# Nanobody mutations against a Blepharisma stoltei protein-tyrosine-phosphatase

The target was a protein-tyrosine-phosphatase from Blepharisma stoltei, possibly a single domain of the full protein. The site was a mostly helical surface mixing charged and hydrophobic side chains, and the binder was a 115-residue nanobody.

Target sequence: MYLLDEIEDGLYLGDKEQASQLNLLFKFKITHILIAGTGSGLEPYFSSRFVYKQLPIVDCPSFDILNYFDEATEFIEEAINSGGRVMVHCAQGISRSASIVIAYIMKQRCWNFRKAKLFVQYLHPPTKPNRGFAKQLEIYSRILSIREPASTTKRNASCACTLF

Starting nanobody: QVQLQESGGGLVQAGGSLRLSCAVSGITFSDADMYWYRQAPGKQRELVAIIRDDGKTRYADSAKGRFTISRDNTKNTVYLQMDNLKPEDTAVYYCNAFADDEEYWGQGTQVTVSS

The two are predicted to dock like this:
């Protein structure tokens, strides 16, 4: 039986093969699917059943994935906060989708890149952002640290980060 | 061996300006993302400004509009132009580089802004 790697409650990281299996998506009660890429096997196969977001991310070091982290993490945040369960995937679940999940973990937990990567890697062993994505994740970690915490009307503790 | 050497700190009156420099050796500077941090007495070190290897910049809210980060890849140097300085800007300013999955720190330069 095929499984999805759970990164935290309601958040899953996988590949295109897993994303094409409706029985697997139902088993894990997936409601939202974030596709990190385009091309063969990266299709919103079941758009009548799931809320899709697809980002045109290319798995090469020069691709500016940094510009997509806010959009991607907000999609995941909104889905989970509404009671949904989110699968994030690319072709192999190694670089593109893993980078998005690491970015989300850094934002939610106020962790630096190294800590968030090791956490995701422990739960999803294939995790290995390409070198350029790793640089951009380091930049994103530092960008998160210079943003203000959530406003006084928001009680989300995830944004009270300080860099050490 | 990697070295980051800050300079340009000192004593300045409020409303004045300073330009900090950080000379970098031992890494491929054009591939490095460069950062300025500062640490005031009794406070945690905070990020002030970022300049990516492609020249794109970001600033902390406290610095935006007053500070400008820049780089000169021919001199392997990153700069922080600080204008309209306030006593609250008094701190040790640190240069930081990220390259090849490694982080490097300078020793810091003192900036003191008198009222």

Numbering is sequential along each chain rather than following an antibody scheme. All structures were computer models, and every effect on binding was predicted from them, not measured.

At the start, the nanobody faced the target's helical K135, E138, I139, R142, I143 and I146, along with D64 in a loop. Each step mutated the incumbent, the best design so far, and was compared with it.

## Step 1: K56N/Y59R

In the binder's CDR2, K56 formed a salt bridge with target D64, while Y59 had no steady contact. All told, the K56N/Y59R variant was predicted to bind more weakly, and it was dropped. It could not be placed on the target with confidence. Losing the charge facing D64 was a plausible cause, although Y59R may have contributed.

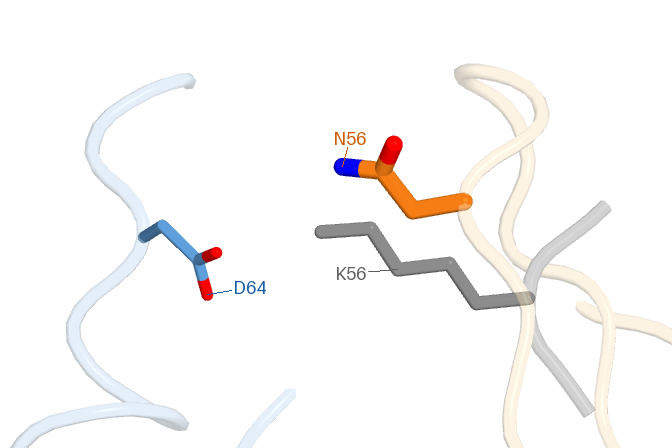
K56N beside target D64, with the old side chain gray, the new one orange and target residues blue. Here and below, any dashes link polar atoms that lie close in one sampled model; the discussion ignores those that don't recur across predictions.

## Step 2: R58G/Y59F

The binder's R58, in CDR2, rested against target I143, close to the like charge of R147; Y59 made no lasting contact. R58G/Y59F seemed to diminish predicted affinity and was not kept. No reliable pose emerged. Glycine removed the possible repulsion but also the side chain covering I143, which may have mattered more.

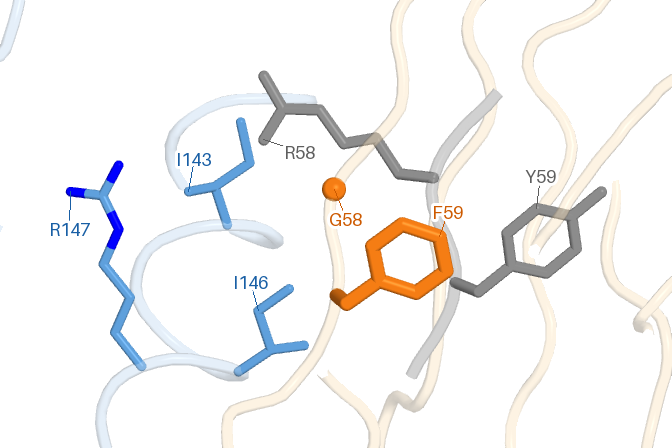
R58G/Y59F with target I143, I146 and R147.

## Step 3: D31E/E103Q

The binder's D31, in CDR1, made a backbone hydrogen bond with target K135, and E103, in CDR3, formed a salt bridge with R142. The binder bearing D31E/E103Q was expected to engage the target less tightly than the incumbent, which stayed. Its placement was uncertain. Glutamine keeps glutamate's shape without its charge, so weaker pairing with R142 could explain the loss, though D31E was not excluded.

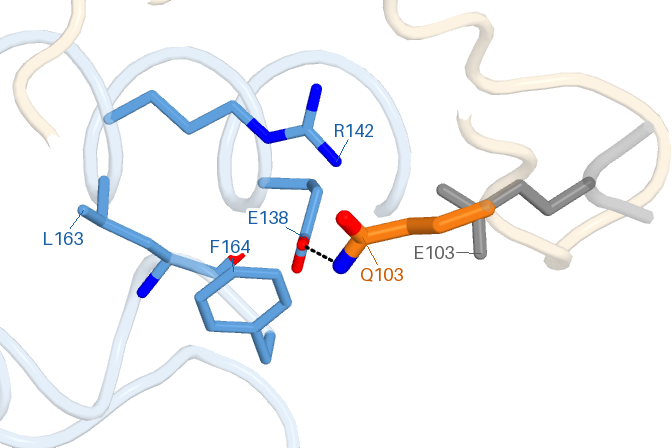
E103Q with target E138, R142, L163 and F164.

## Step 4: R52S/D53Y

In CDR2, the binder's R52 paired with target D64 and lay against I139, while D53 paired with K135. Compared with the incumbent, R52S/D53Y showed a predicted loss of affinity and was set aside. The model settled on no dependable arrangement. Neither new residue could form a salt bridge, a likely handicap between these charged partners.

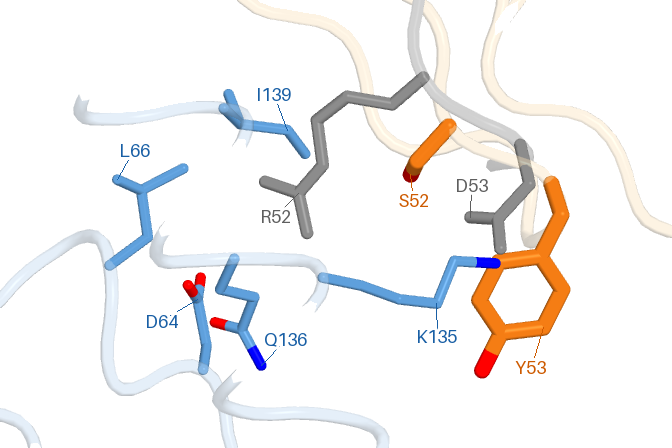
R52S/D53Y with target D64, L66, K135, Q136 and I139.

## Step 5: R52L

This mutation changed only the binder's R52, which reached target D64 and I139. The R52L variant was predicted to bind far more weakly and was discarded. Its position on the target was unresolved. Leucine might suit I139 but offers nothing to a carboxylate, suggesting that hydrophobic contact alone was insufficient here.

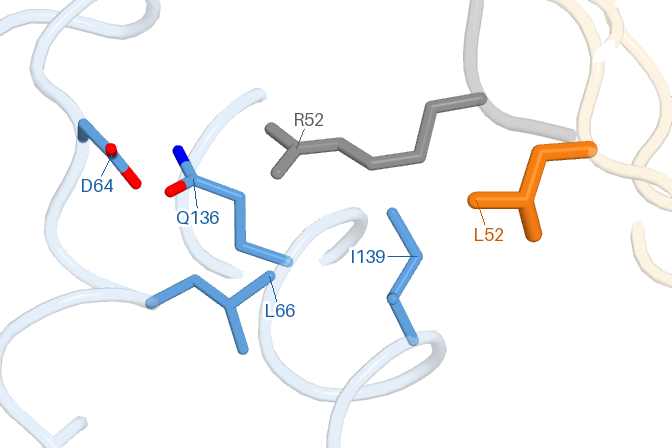
R52L with target D64, L66, Q136 and I139.

## Step 6: F98E/D100W

In CDR3, the binder's F98 leaned on target E138, and D100 had no consistent partner. F98E/D100W appeared to cut predicted affinity sharply, so the incumbent stood. There was no trustworthy pose to inspect. Replacing a ring with an acid beside E138 probably traded packing for repulsion, although the bulky W100 could also have disturbed the loop.

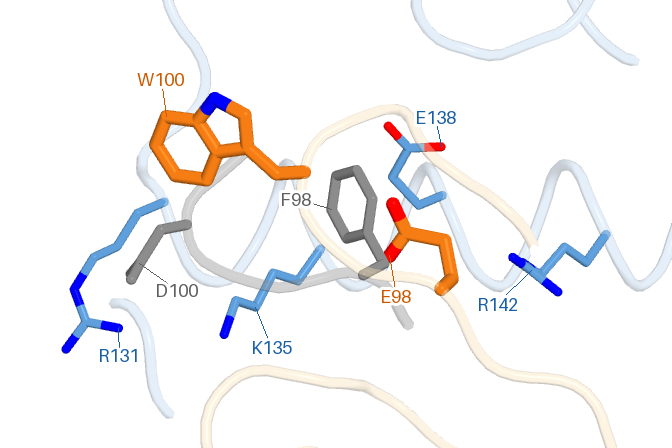
F98E/D100W with target R131, K135, E138 and R142.

## Step 7: R52K

Lysine retained the positive charge with which the binder's R52 met target D64, next to I139. The binder bearing R52K was expected to engage less tightly than the incumbent and was not adopted. Its docking remained uncertain. The loss was smaller than with leucine, but charge alone did not seem sufficient. Arginine's reach and flat, hydrogen-bonding tip may have fitted D64 better than any replacement tried.

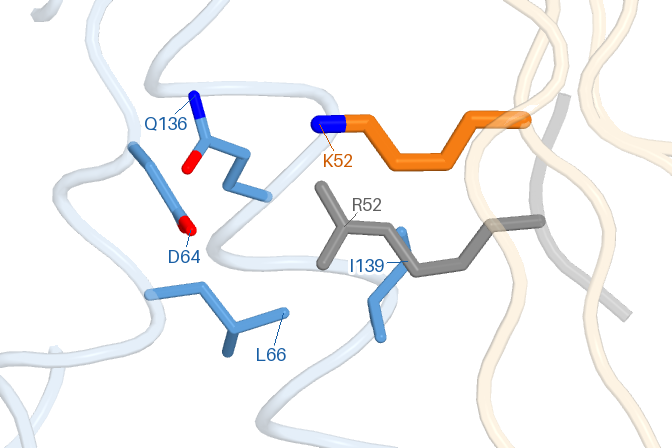
R52K with target D64, L66, Q136 and I139.

## Step 8: D53N

The binder's D53 formed a salt bridge with target K135, and asparagine is its neutral counterpart. Relative to the incumbent, D53N showed a large predicted loss of affinity and was rejected. No convincing complex was modelled. Because size hardly changed, the negative charge was probably what mattered. The contacts did not explain why R52S/D53Y, which also removed it, had lost less.

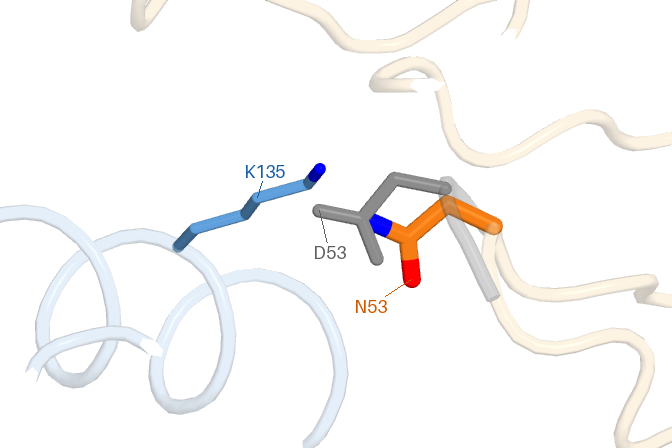
D53N beside target K135.

## Step 9: Y35L/D100P

The binder's Y35, in CDR1, lay against target R142, while D100 in CDR3 had no stable contact. Overall, Y35L/D100P was predicted to bind much more weakly and went no further. The variant lacked a reliable pose. Leucine has no flat aromatic face to offer an arginine, and proline may separately have reshaped CDR3.

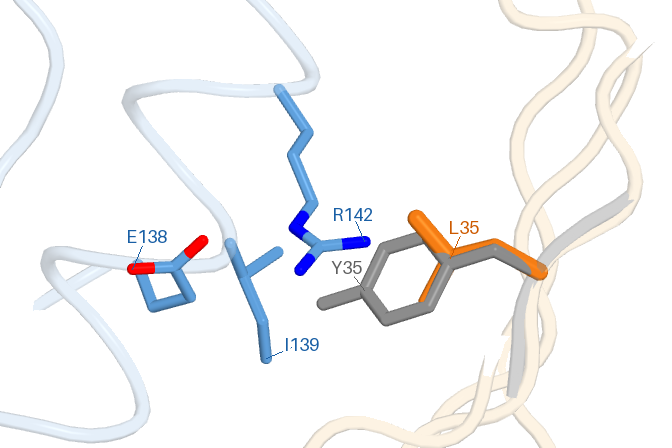
Y35L, laid onto the earlier design's pose, with target E138, I139 and R142.

## Step 10: D33Y/Y35Q

In CDR1, the binder's D33 only grazed target K135 and I139, and Y35 sat against R142. D33Y/Y35Q seemed to reduce predicted affinity greatly, leaving the incumbent in place. The model could not position it securely. Losing the ring at 35 was again a candidate cause, as was exchanging an acid near K135 for a bulky residue.

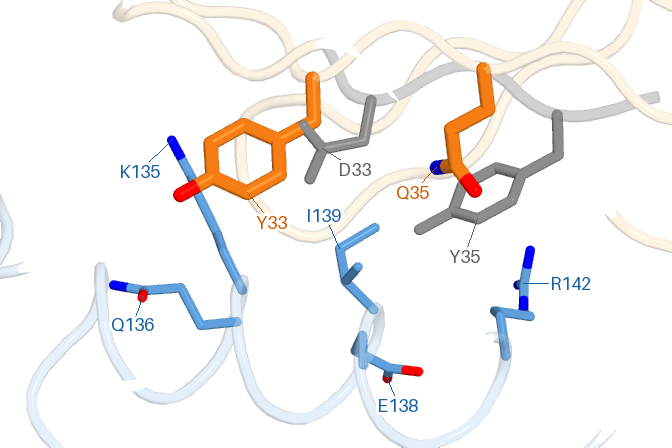
D33Y/Y35Q with target K135, Q136, E138, I139 and R142.

## Step 11: R58K/D101L

The binder's R58 touched target I143 near R147, and D101, in CDR3, just brushed R114. The binder bearing R58K/D101L was predicted to engage more tightly than the incumbent and replaced it. K58 kept the I143 contact without the close approach to R147, while L101 lightly touched R131 and A134. Reduced repulsion or the new hydrophobic side chain could have helped; their effects were not separated.

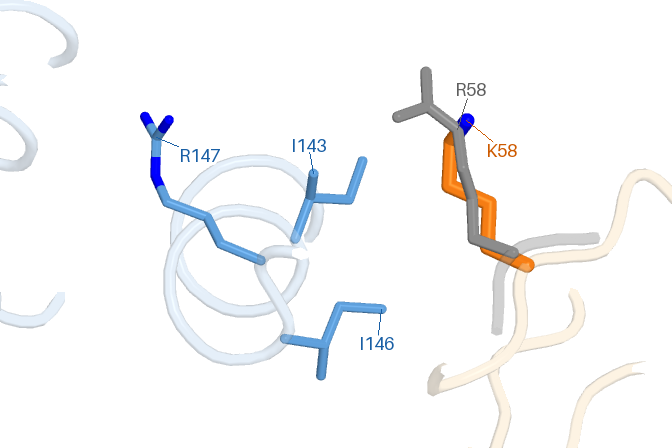
R58K with target I143, I146 and R147.

## Step 12: Y35N/E103M

The binder's Y35 and E103 both met target R142, by packing and a salt bridge respectively, and E103 also lay near the like-charged E138. Against the new incumbent, Y35N/E103M showed a large predicted drop in affinity and was abandoned. No credible pose was found. Any relief of repulsion from E138 was apparently outweighed by stripping R142 of both ring and counter-charge.

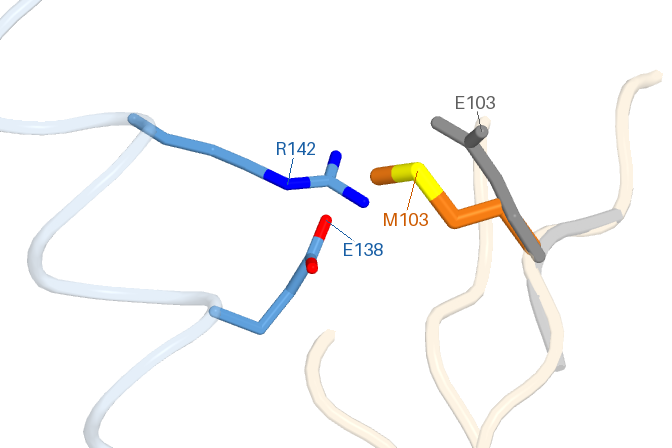
E103M, laid onto the earlier design's pose, with target E138 and R142.

## Step 13: N96S/F98L

In CDR3, the binder's N96 hydrogen-bonded to target R142, and F98 lay across K135 and E138. Taken together, N96S/F98L was predicted to weaken binding greatly and was not retained. Its orientation on the target was unclear. Serine may have been too short to reach R142, and leucine may have covered less surface than the ring.

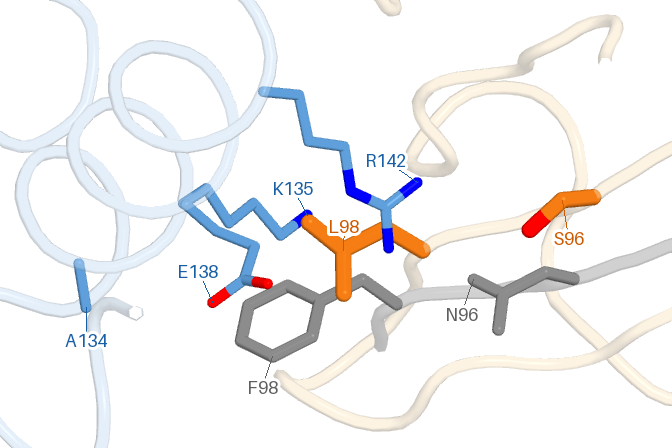
N96S/F98L with target A134, K135, E138 and R142.

## Step 14: Y35F/F98Y

The binder's Y35 contacted target R142, and F98 contacted K135 and E138. Y35F/F98Y appeared to enhance predicted affinity, and this variant became the incumbent. F35 now touched I139 as well as R142, while Y98 kept the same partners. Unlike earlier replacements at these positions, both remained aromatic. Removing a hydroxyl near hydrophobic I139 and adding one among charged residues plausibly suited each setting, but neither mutation was tested alone.

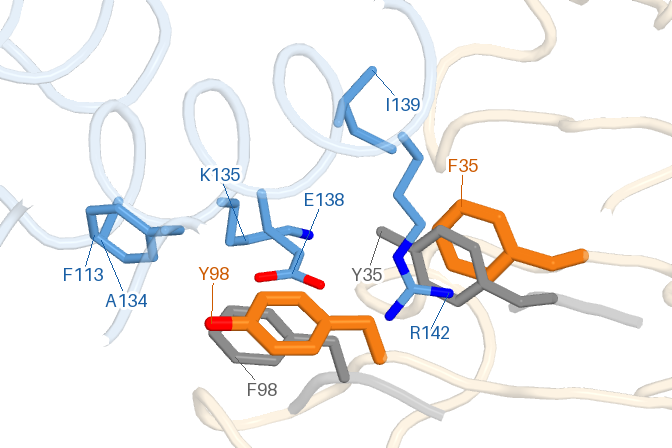
Y35F/F98Y with target F113, A134, K135, E138, I139 and R142.

## Step 15: K58W

The binder's K58, in CDR2, rested on target I143. The binder bearing K58W was predicted to engage far more tightly than the incumbent and took its place. W58 spanned L66 and I143. The binder's I50 gained contact with I143, and its framework A60 with I146, although its D54 came near the like-charged D64. The broad, uncharged indole probably covered this hydrophobic patch better than lysine or arginine, while glycine would have left it bare.

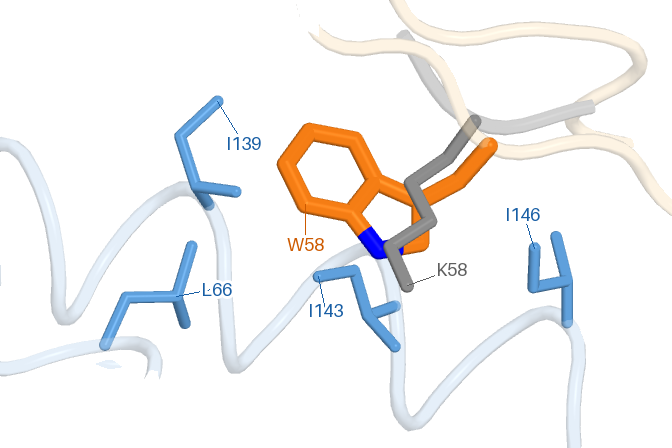
K58W with target L66, I139, I143 and I146.

## Step 16: D31E/N96I

The binder's D31 made a backbone hydrogen bond with target K135, and N96 hydrogen-bonded to R142. Compared with the incumbent, D31E/N96I showed a steep predicted loss of affinity and was dropped. E31 preserved the backbone bond, but I96 had no steady contact, and the binder's L101 lost its packing against A134. These changes pointed toward N96I, whose side chain cannot hydrogen-bond, without clearing D31E.

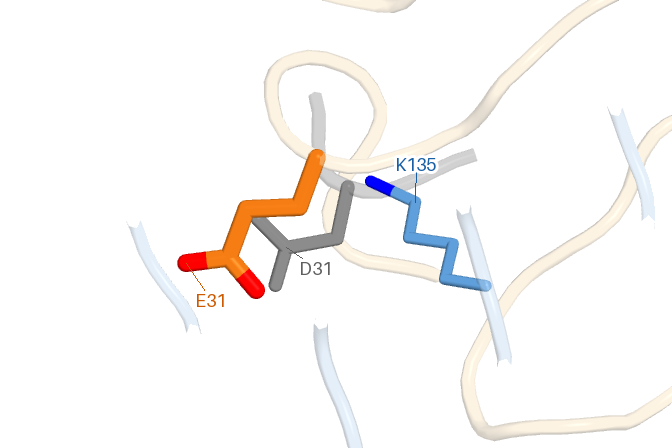
D31E beside target K135.

## Step 17: Y98A/E103T

In CDR3, the binder's Y98 covered target K135 and E138, and E103 paired with R142. All told, Y98A/E103T was predicted to bind far more weakly and was not kept. Both new residues only skimmed R142. The binder also lost a salt bridge from D33 to K135 and contact between I50 and R142, while its D54 no longer lay close to D64. Shortening both side chains probably loosened the interface beyond CDR3.

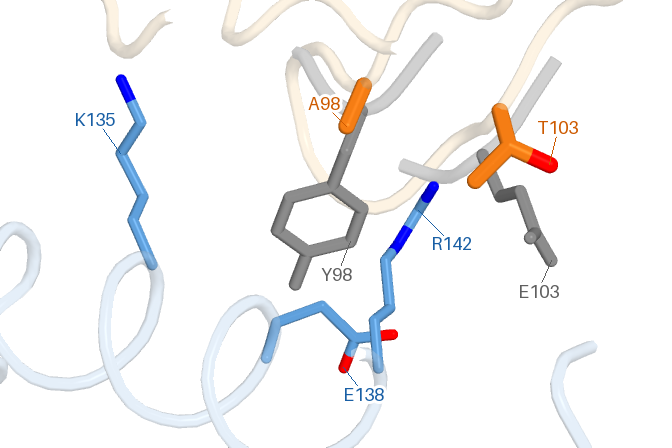
Y98A/E103T with target K135, E138 and R142.

## The final design

The best design came from step 15 and carried Y35F/R58W/F98Y/D101L relative to the start. It was predicted to bind far more strongly than the starting nanobody, with a confidently modelled interface. Its L101 lay against target A134 and K135, and its framework R45 and W105 met target F164.

Final nanobody: QVQLQESGGGLVQAGGSLRLSCAVSGITFSDADMFWYRQAPGKQRELVAIIRDDGKTWYADSAKGRFTISRDNTKNTVYLQMDNLKPEDTAVYYCNAYADLEEYWGQGTQVTVSS

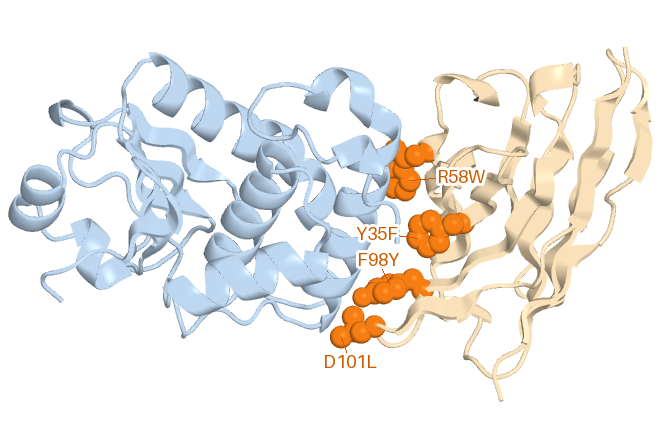
The final complex, with the target pale blue, the binder pale orange and side chains that differ from the start as orange spheres.

## What this target wants from a binder

The predictions favored a large aromatic at binder position 58, over target L66 and I143, with binder L47, I50 and A60 extending the coverage across I143 and I146. Tryptophan there was the only isolated mutation that raised predicted affinity.

They also favored matched charges: binder R52 and K56 facing target D64, and binder D53, supported by D33, facing K135. Single mutations made the clearest case for R52, where even lysine fell short, and for the acid at 53.

Target R142 was best served in the models by a ring at binder position 35, hydrogen bonds from Y37 and N96, and a salt bridge from E103. A second ring at 98 covered target K135 and E138. F35 with Y98 was the preferred pair, though the evidence for these positions came from combined mutations, and Y37 was never varied.

The predictions argued against neutralizing the salt bridges, replacing either ring with a non-aromatic residue, shortening N96 or making it hydrophobic, and leaving I143 uncovered. The closeness of binder D54 to target D64 remained a possible, untested liability.